# Designing an antibody Fv against flagellar protein FlbD

The target is flagellar protein FlbD from Bacillota, possibly a single domain of it: MVELTAINGARFFLNPDLIYRVEETPDTVITLTTEKVILVQESAEQINHLIIAYRRKVFAQLFKH

The starting Fv, numbered sequentially along each chain, is: VH: QVQLVQSGAEVKKPGASVKVSCKASGYPIRYSKIHWVRQAPGQGLEWIGEFFPVKGDINYNEKFKSKATMTVDTSTNTAYMELSSLRSEDTAVYYCASSNLVILSGSFAYWGQGTLVTVSS VL: DIQMTQSPSSLSASVGDRVTITCSASSSINDAYWYQQKPGKAPKLLIYDTSNLESGVPSRFSGSGSGTDYTFTISSLQPEDIATYYCQQHKGGTYTFGQGTKVEIK

The predicted pose of the binder on its target:
Amino acid sequence: MVELTAINGARFFLNPDLIYRVEETPDTVITLTTEKVILVQESAEQINHLIIAYRRKVFAQLFKH
Amino acid sequence: QVQLVQSGAEVKKPGASVKVSCKASGYPIRYSKIHWVRQAPGQGLEWIGEFFPVKGDINYNEKFKSKATMTVDTSTNTAYMELSSLRSEDTAVYYCASSNLVILSGSFAYWGQGTLVTVSS
Amino acid sequence: DIQMTQSPSSLSASVGDRVTITCSASSSINDAYWYQQKPGKAPKLLIYDTSNLESGVPSRFSGSGSGTDYTFTISSLQPEDIATYYCQQHKGGTYTFGQGTKVEIK
Repeated sequence: MVELTAINGARFFLNPDLIYRVEETPDTVITLTTEKVILVQESAEQINHLIIAYRRKVFAQLFKH
Repeated sequence: QVQLVQSGAEVKKPGASVKVSCKASGYPIRYSKIHWVRQAPGQGLEWIGEFFPVKGDINYNEKFKSKATMTVDTSTNTAYMELSSLRSEDTAVYYCASSNLVILSGSFAYWGQGTLVTVSS
Repeated sequence: DIQMTQSPSSLSASVGDRVTITCSASSSINDAYWYQQKPGKAPKLLIYDTSNLESGVPSRFSGSGSGTDYTFTISSLQPEDIATYYCQQHKGGTYTFGQGTKVEIK
């Protein structure tokens, strides 16, 4: 789960596997695999970093020393 | 606190055009999908189309593509729908409706009060 | 276009009765949405995404379904529930309403 901020300021968690695409127009538009749309305050770059960080945590156990 | 306020009732003759306005307050209209829905007297609801200002996407019901033209003026926070070549069967109440502001999906969360357009010879 | 067929077209029931309205889609849809419309007023959203209550909607209203078959239920009919109810779908950039169900108190 990644934590995002809706355009109205509300905080929520999103399963990143539900993301179909992210666009900036210039507002950040998340389209879900269900065709639902969410406008968020985070940039596309910030969302990408959040997803990478989330997935690194999930796979970190495979590379423990 | 979201409100949609529509322009007043119109009486038109066949062949004329009408432009209905829908002013949003309590939020910037650009952050929603704006829909138009009609209801003929004693009849059900019929979706006309949607306008999504953030992406500039406009989708019409195929039945209304040659009848309706939707526009949005984000500077005045107002949506418009123009109906052309009016016929008596175009007599209906016309609603504007807005999506939810958190998840912009298939629901019509907020509705205007409706605008009666009467087309009579 | 995906058509939505509501059943029944009208019904009459007593206060306290369980009321069930169905909506059948001509092909599979993502979710159903349910609206209440009282005479002279705009529709009001009651149920979104098939089963979720809109804020401020009484818990006697509920929705369920998947695929092509969707159900709207009023668990205990109240006098203020006299209205016409509509289902609606959204898929592939288009929106379709059912023809409506008029609910009356006998």

Nothing here is tested at the bench: every structure and every effect on binding is a model's prediction.

## Heavy Leu101Ile

This swap in CDR-H3 is predicted to be neutral, so the starting design remains the parent, the best design so far and the basis for the next mutant. Neither leucine nor isoleucine keeps a steady contact with FlbD. Moving the branch point of a hydrophobic side chain probably matters little when it has no target surface to fit.

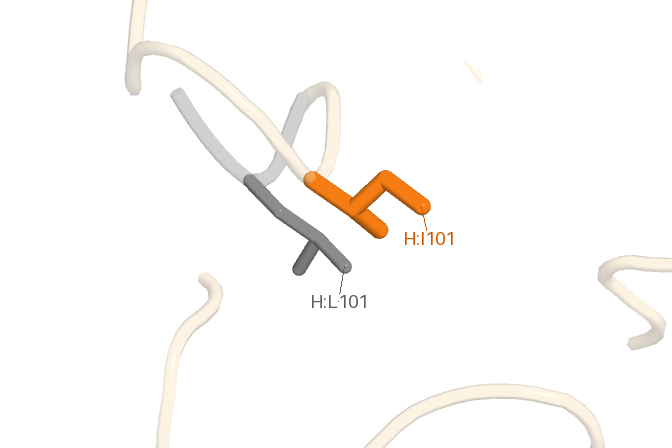
Heavy Leu101Ile has no target residue near enough to draw; in the close-ups, old side chains are gray, new ones orange and target residues blue. The close-ups each come from a single predicted structure, whose polar contacts are dashed; some don't hold up in repeat predictions, and the text doesn't count them.

## Heavy Leu101Ser

Serine at the same position also performs on a par with the parent in silico and is not kept. It grazes target Ile7, whereas leucine has no lasting partner. Since a small polar residue does as well as either large hydrophobic one, this side chain appears to contribute little.

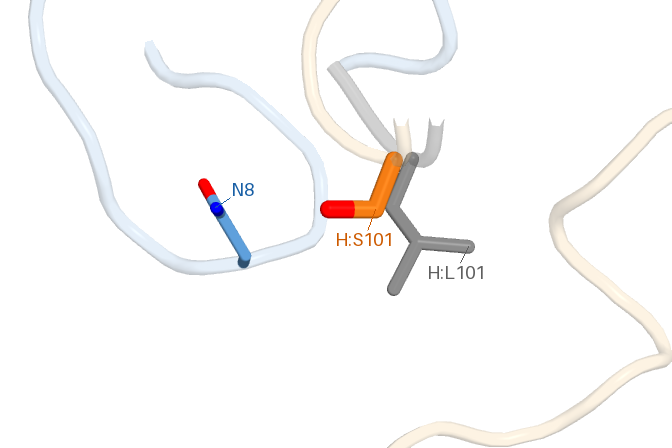
Heavy Leu101Ser is shown with target Asn8.

## Heavy Tyr31Val

The predicted effect of this CDR-H1 swap is negligible, and tyrosine stays. Its ring lies against target Ile7 and Leu39, while the shorter valine reaches only Leu39. Valine still offers a nonpolar surface to that leucine, and the contact with Ile7 seems dispensable.

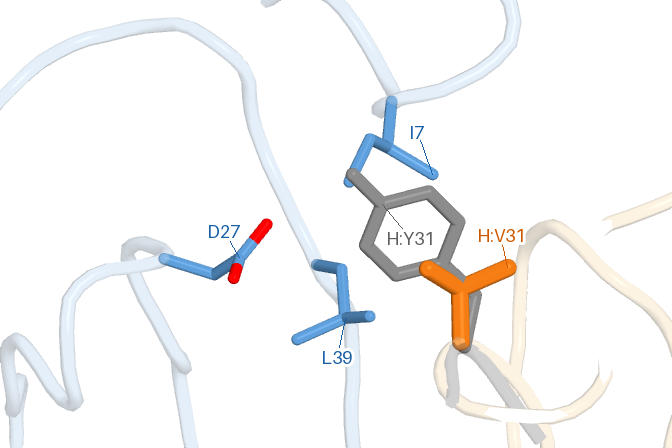
Heavy Tyr31Val is shown with target Ile7, Asp27 and Leu39.

## Heavy Arg30Tyr + heavy Ser105Arg + light Asp49Asn

This mutant is computed to be strongly unfavorable and is dropped. In the parent, heavy Arg30 in CDR-H1 forms a salt bridge with target Asp27. Heavy Ser105 in CDR-H3 rests against target Lys36, which also pairs with light Asp49 in CDR-L2.

The mutant cannot be placed reliably on FlbD, so its contacts are unknown. Removing a negative charge beside Lys36 while adding a bulky positive one could plausibly disrupt the site, but no single swap can be blamed.

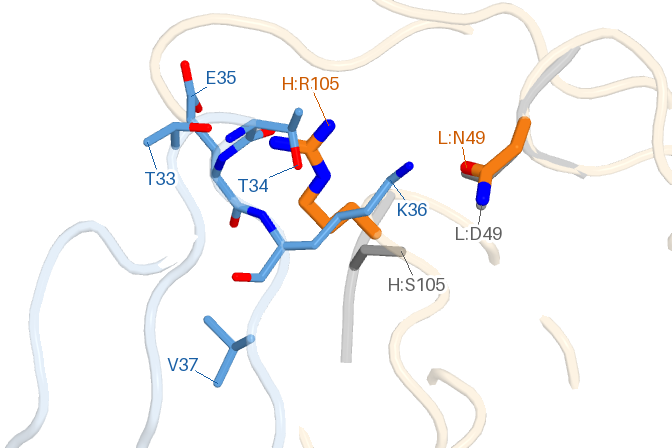
Heavy Ser105Arg and light Asp49Asn are overlaid on the parent's pose, with target Thr33, Thr34, Glu35, Lys36 and Val37.

## Heavy Arg30Tyr + heavy Gly56Asp + heavy Asp57Glu

This combination outperforms the parent in silico, and all three swaps are carried forward. Heavy Tyr30 replaces the salt bridge to target Asp27 with a hydrogen bond. Heavy positions 56 and 57, in CDR-H2, have no stable target contact before or after.

A salt bridge is evidently not required at heavy position 30, and Arg30Tyr alone is unlikely to explain the previous mutant's poor showing. The contacts do not reveal where the gain comes from. The CDR-H2 swaps might act through loop shape or overall charge.

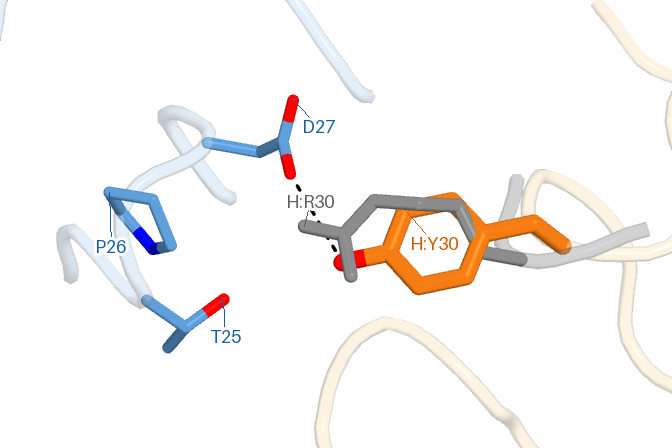
Heavy Arg30Tyr is shown with target Thr25, Pro26 and Asp27.

## Light Asn30Tyr

Tyrosine at this CDR-L1 position is predicted to be beneficial, and the mutant becomes the parent. Asparagine sits against target Thr34 and hydrogen-bonds to its backbone. Tyrosine gives up that bond but covers both Thr34 and Glu35, and it hydrogen-bonds to Glu35.

The likely advantage is reach. A broad ring can lie across neighboring residues while its hydroxyl serves a polar partner. Because the swap is made alone, the gain can be assigned to it.

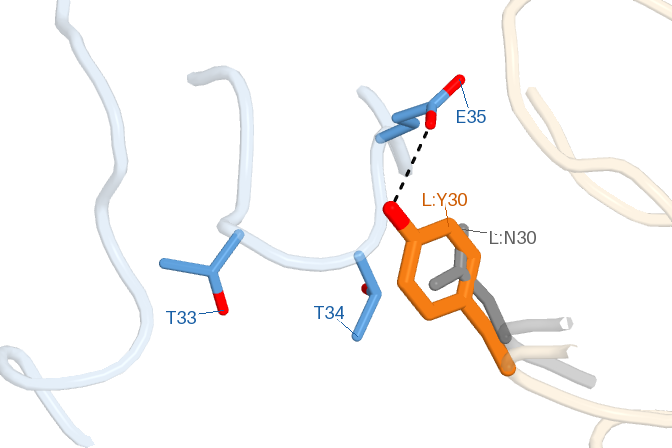
Light Asn30Tyr is shown with target Thr33, Thr34 and Glu35.

## Heavy Phe52Pro + heavy Val102Ile + light Tyr33Ser

Together these swaps have a large negative predicted effect, and the parent stands. Before the change, heavy Phe52 in CDR-H2 presses against target Val37. Heavy Val102 in CDR-H3 skims target Ala6, Asn8, Val37, Ile38 and Leu39, and light Tyr33 in CDR-L1 brushes target Lys36.

No trustworthy arrangement of the complex emerges for the mutant. Proline removes an aromatic surface and constrains the backbone, while serine may leave a cavity where tyrosine stood. Either could be costly, but their effects cannot be separated from each other or from that of the isoleucine.

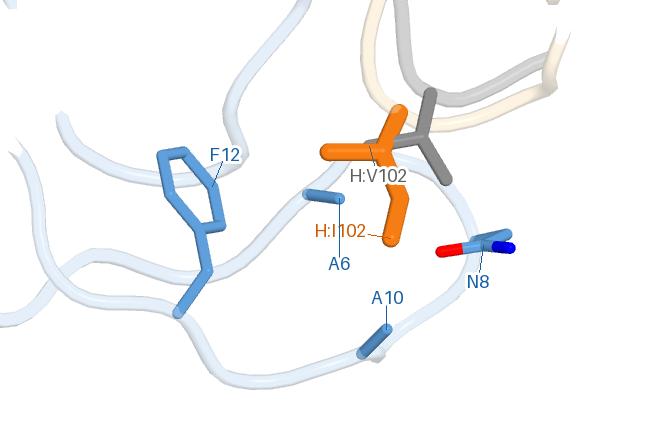
Heavy Val102Ile is shown with target Ala6, Asn8, Ala10 and Phe12.

## Heavy Leu104Phe + light Gly92Ser + light Gly93Leu

The mutant underperforms in silico and is set aside. Heavy Leu104 in CDR-H3 makes a backbone-to-backbone hydrogen bond with target Val37, and its side chain nestles against Val37 and Leu39. Phenylalanine loses these contacts and meets target Leu32, Lys36 and Ile38 instead.

In CDR-L3, light positions 92 and 93 keep their backbone hydrogen bonds to target Glu35, and light His90 comes to rest against that glutamate. The lost pairing between CDR-H3 and the target strand is a plausible cost, although this mutant cannot show which swap causes it.

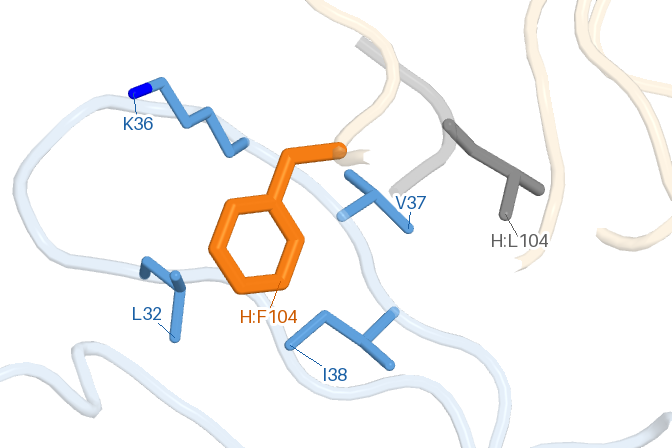
Heavy Leu104Phe is shown with the parent overlaid on the mutant's pose, beside target Leu32, Lys36, Val37 and Ile38.

## Heavy Tyr30Phe

Removing this hydroxyl is computed to make no appreciable difference, and the parent keeps tyrosine. The hydrogen bond to target Asp27 disappears, leaving phenylalanine in only marginal contact. That bond therefore seems to be worth little, perhaps because water can satisfy the aspartate just as well.

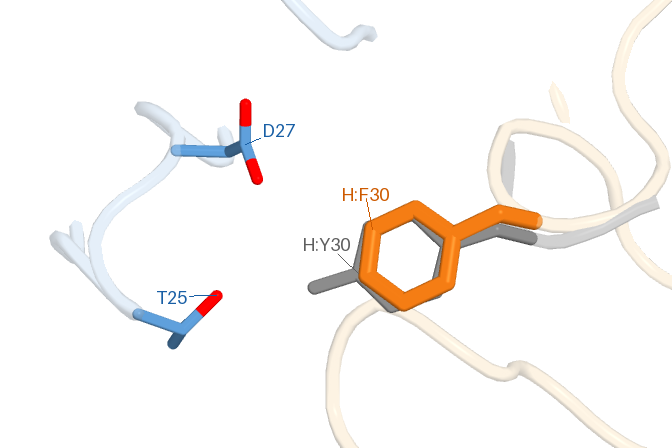
Heavy Tyr30Phe is shown with target Thr25 and Asp27.

## Heavy Ser105Gly

The predicted effect is positive, and glycine joins the parent. By this stage, heavy Ser105 hydrogen-bonds to the backbone of target Glu35 and Val37. Glycine loses those bonds and only grazes target Lys36, while light His90 gains contact with Glu35.

The direct contacts alone do not explain the gain. With no side chain and greater backbone freedom, glycine may let CDR-H3 and the neighboring light chain settle more comfortably against the target. A hydrogen bond helps only if it repays the cost of holding and desolvating its partners.

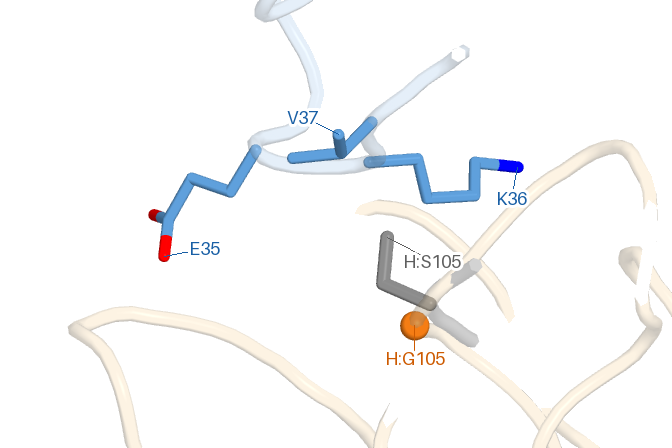
Heavy Ser105Gly is shown with target Glu35, Lys36 and Val37.

## Heavy Ile103Arg

Arginine at this CDR-H3 position is predicted to be deleterious and is not adopted. Isoleucine fits against target Lys36 and Ile38, whereas arginine loses both and makes only glancing contact with Val37.

The hydrocarbon stem of a lysine and a nearby isoleucine can form a good surface for a nonpolar side chain. Arginine probably suits it poorly, and its positive charge may also be repelled by Lys36.

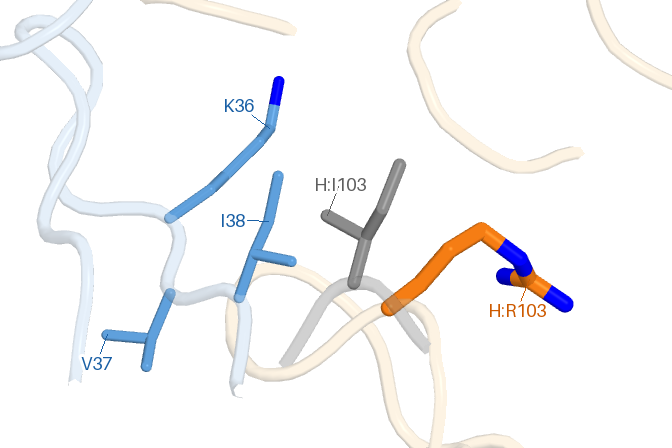
Heavy Ile103Arg is shown with target Lys36, Val37 and Ile38.

## Heavy Tyr30Trp + heavy Val102Met + light Tyr30Asn

This set is computed to be unfavorable, so the parent is unchanged. Heavy Trp30 preserves a hydrogen bond to target Asp27. Heavy Met102 trades valine's scattered, faint contacts for a firmer one with target Ala6, and heavy Phe52 picks up target Val29.

Light Asn30 returns to its old contacts with target Thr34 and gives up Glu35. This undoes a swap already predicted to help on its own, which makes it a reasonable suspect, although the heavy swaps may also contribute.

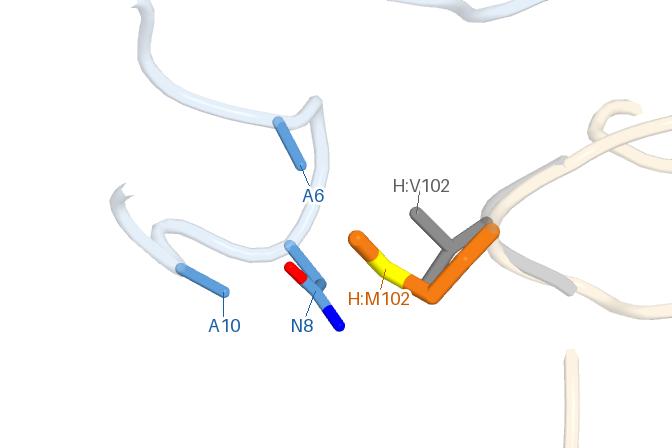
Heavy Val102Met is shown with target Ala6, Asn8 and Ala10.

## Heavy Leu104Phe

Tried alone, phenylalanine underperforms the parent in silico, and leucine is retained. This time the backbone hydrogen bond to target Val37 survives, as does the side-chain contact with Val37 and Leu39.

The contacts thus leave the loss unexplained. One inference consistent with both Phe104 mutants is that a large, rigid ring fits this site less well than leucine. The swap could account for part of the earlier mutant's loss.

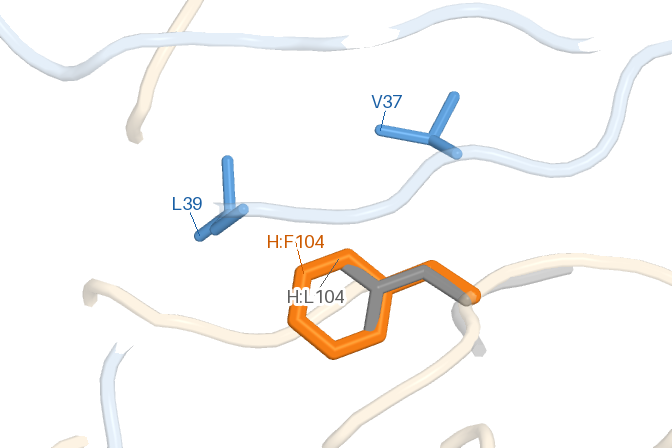
Heavy Leu104Phe is shown with target Val37 and Leu39.

## Heavy Lys33Met + heavy Val54Ser + light Tyr30Ser

These swaps are predicted to be highly deleterious, and none is kept. In CDR-H1, heavy Met33 sits more firmly against target Val37 than lysine does, and heavy Val102 gains contact with target Ala6. In CDR-H2, heavy Ser54 stays against target Leu39 but lacks valine's backbone hydrogen bond to target Thr25. Light Ser30 keeps target Thr34 while losing both the packing and the hydrogen bond with Glu35.

The added hydrophobic contacts apparently do not compensate. Losing Glu35 again fits the pattern at light position 30, but the size of the drop cannot be assigned to any one swap.

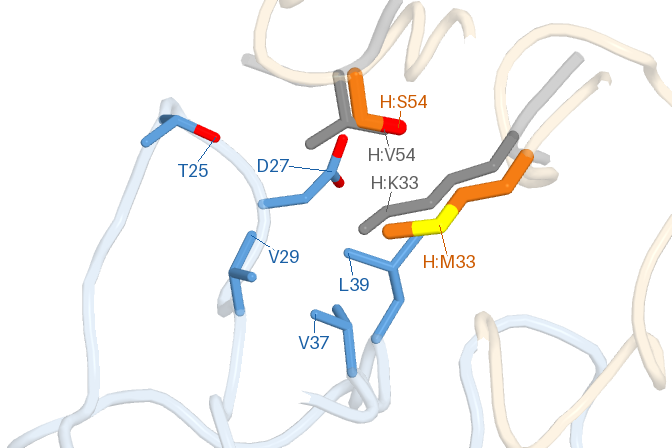
Heavy Val54Ser and heavy Lys33Met are shown with target Thr25, Asp27, Val29, Val37 and Leu39.

## Light His90Phe

The computed effect in CDR-L3 is neutral, and histidine remains. Both rings lie against target Glu35. Phenylalanine has no side-chain hydrogen-bonding groups, which suggests that this contact does not depend on histidine's polarity.

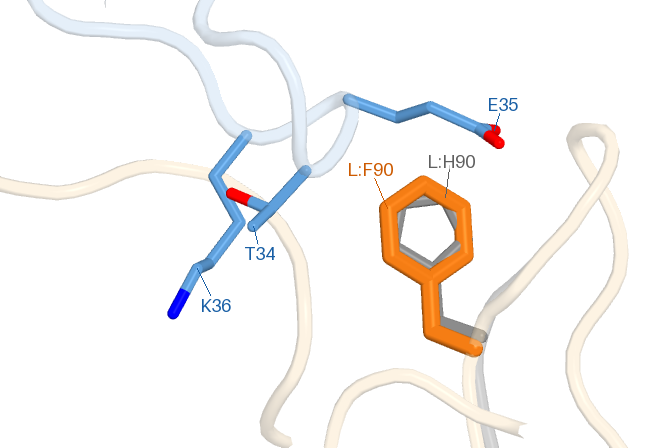
Light His90Phe is shown with target Thr34, Glu35 and Lys36.

## Light Gly93Ser

This mutant roughly matches the parent in silico and does not replace it. Glycine and serine both hydrogen-bond to target Glu35 through the backbone, as leucine does in the earlier combination. A main-chain interaction can survive a change of side chain, which probably explains why serine is tolerated.

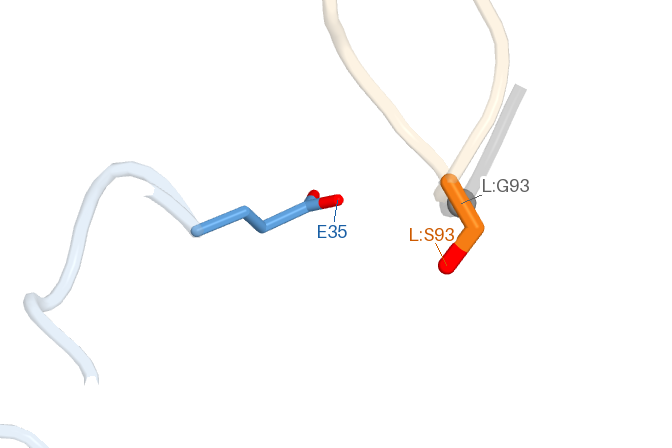
Light Gly93Ser is shown with target Glu35.

## The final design

The best design carries heavy Arg30Tyr + heavy Gly56Asp + heavy Asp57Glu + heavy Ser105Gly + light Asn30Tyr. It far outperforms the starting Fv in silico, although its predicted interface is only moderately confident.

Its sequence is: VH: QVQLVQSGAEVKKPGASVKVSCKASGYPIYYSKIHWVRQAPGQGLEWIGEFFPVKDEINYNEKFKSKATMTVDTSTNTAYMELSSLRSEDTAVYYCASSNLVILGGSFAYWGQGTLVTVSS VL: DIQMTQSPSSLSASVGDRVTITCSASSSIYDAYWYQQKPGKAPKLLIYDTSNLESGVPSRFSGSGSGTDYTFTISSLQPEDIATYYCQQHKGGTYTFGQGTKVEIK

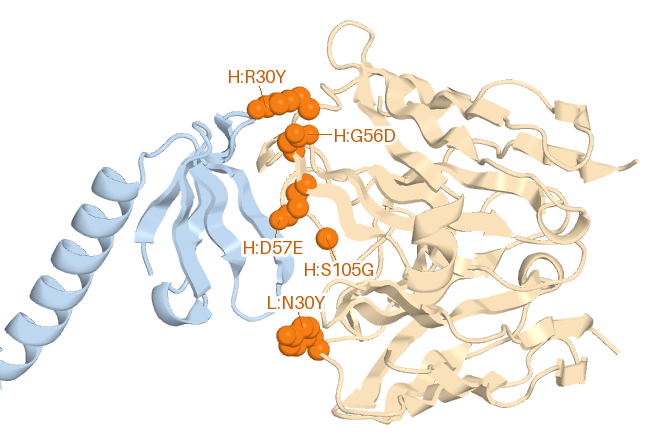
The whole final complex shows FlbD in pale blue, the Fv in pale orange and the side chains that differ from the start as orange spheres.

## What FlbD wants from a binder

The modelled interface centers on target residues Thr34 to Leu39. Along this stretch, the predictions favor aliphatic side chains in CDR-H3: heavy Ile103 against Lys36 and Ile38, and heavy Leu104 against Val37 and Leu39, with its backbone paired to Val37. Glycine is preferred to serine at heavy position 105. Heavy Tyr31, Phe52 and Val54 supply further nonpolar cover for Val37 and Leu39.

At target Thr34 and Glu35, the predictions favor tyrosine at light position 30, where it both packs and hydrogen-bonds. Glu35 also meets the backbone of light residues 92 and 93 and a ring at light position 90, either histidine or phenylalanine. Light Asp49 pairs with target Lys36, and heavy Lys55 pairs with target Glu23 despite the like charge of nearby target Arg21. Neither salt bridge is tested in isolation.

There is latitude at heavy position 101, and valine serves at heavy 31, phenylalanine at heavy 30 and serine at light 93. The predictions disfavor arginine at heavy 103, phenylalanine at heavy 104 and a return to a short polar residue at light 30. On the weaker evidence of combined swaps, they also caution against making the surroundings of target Lys36 more positive, or replacing heavy Phe52 with proline or heavy Val54 with serine.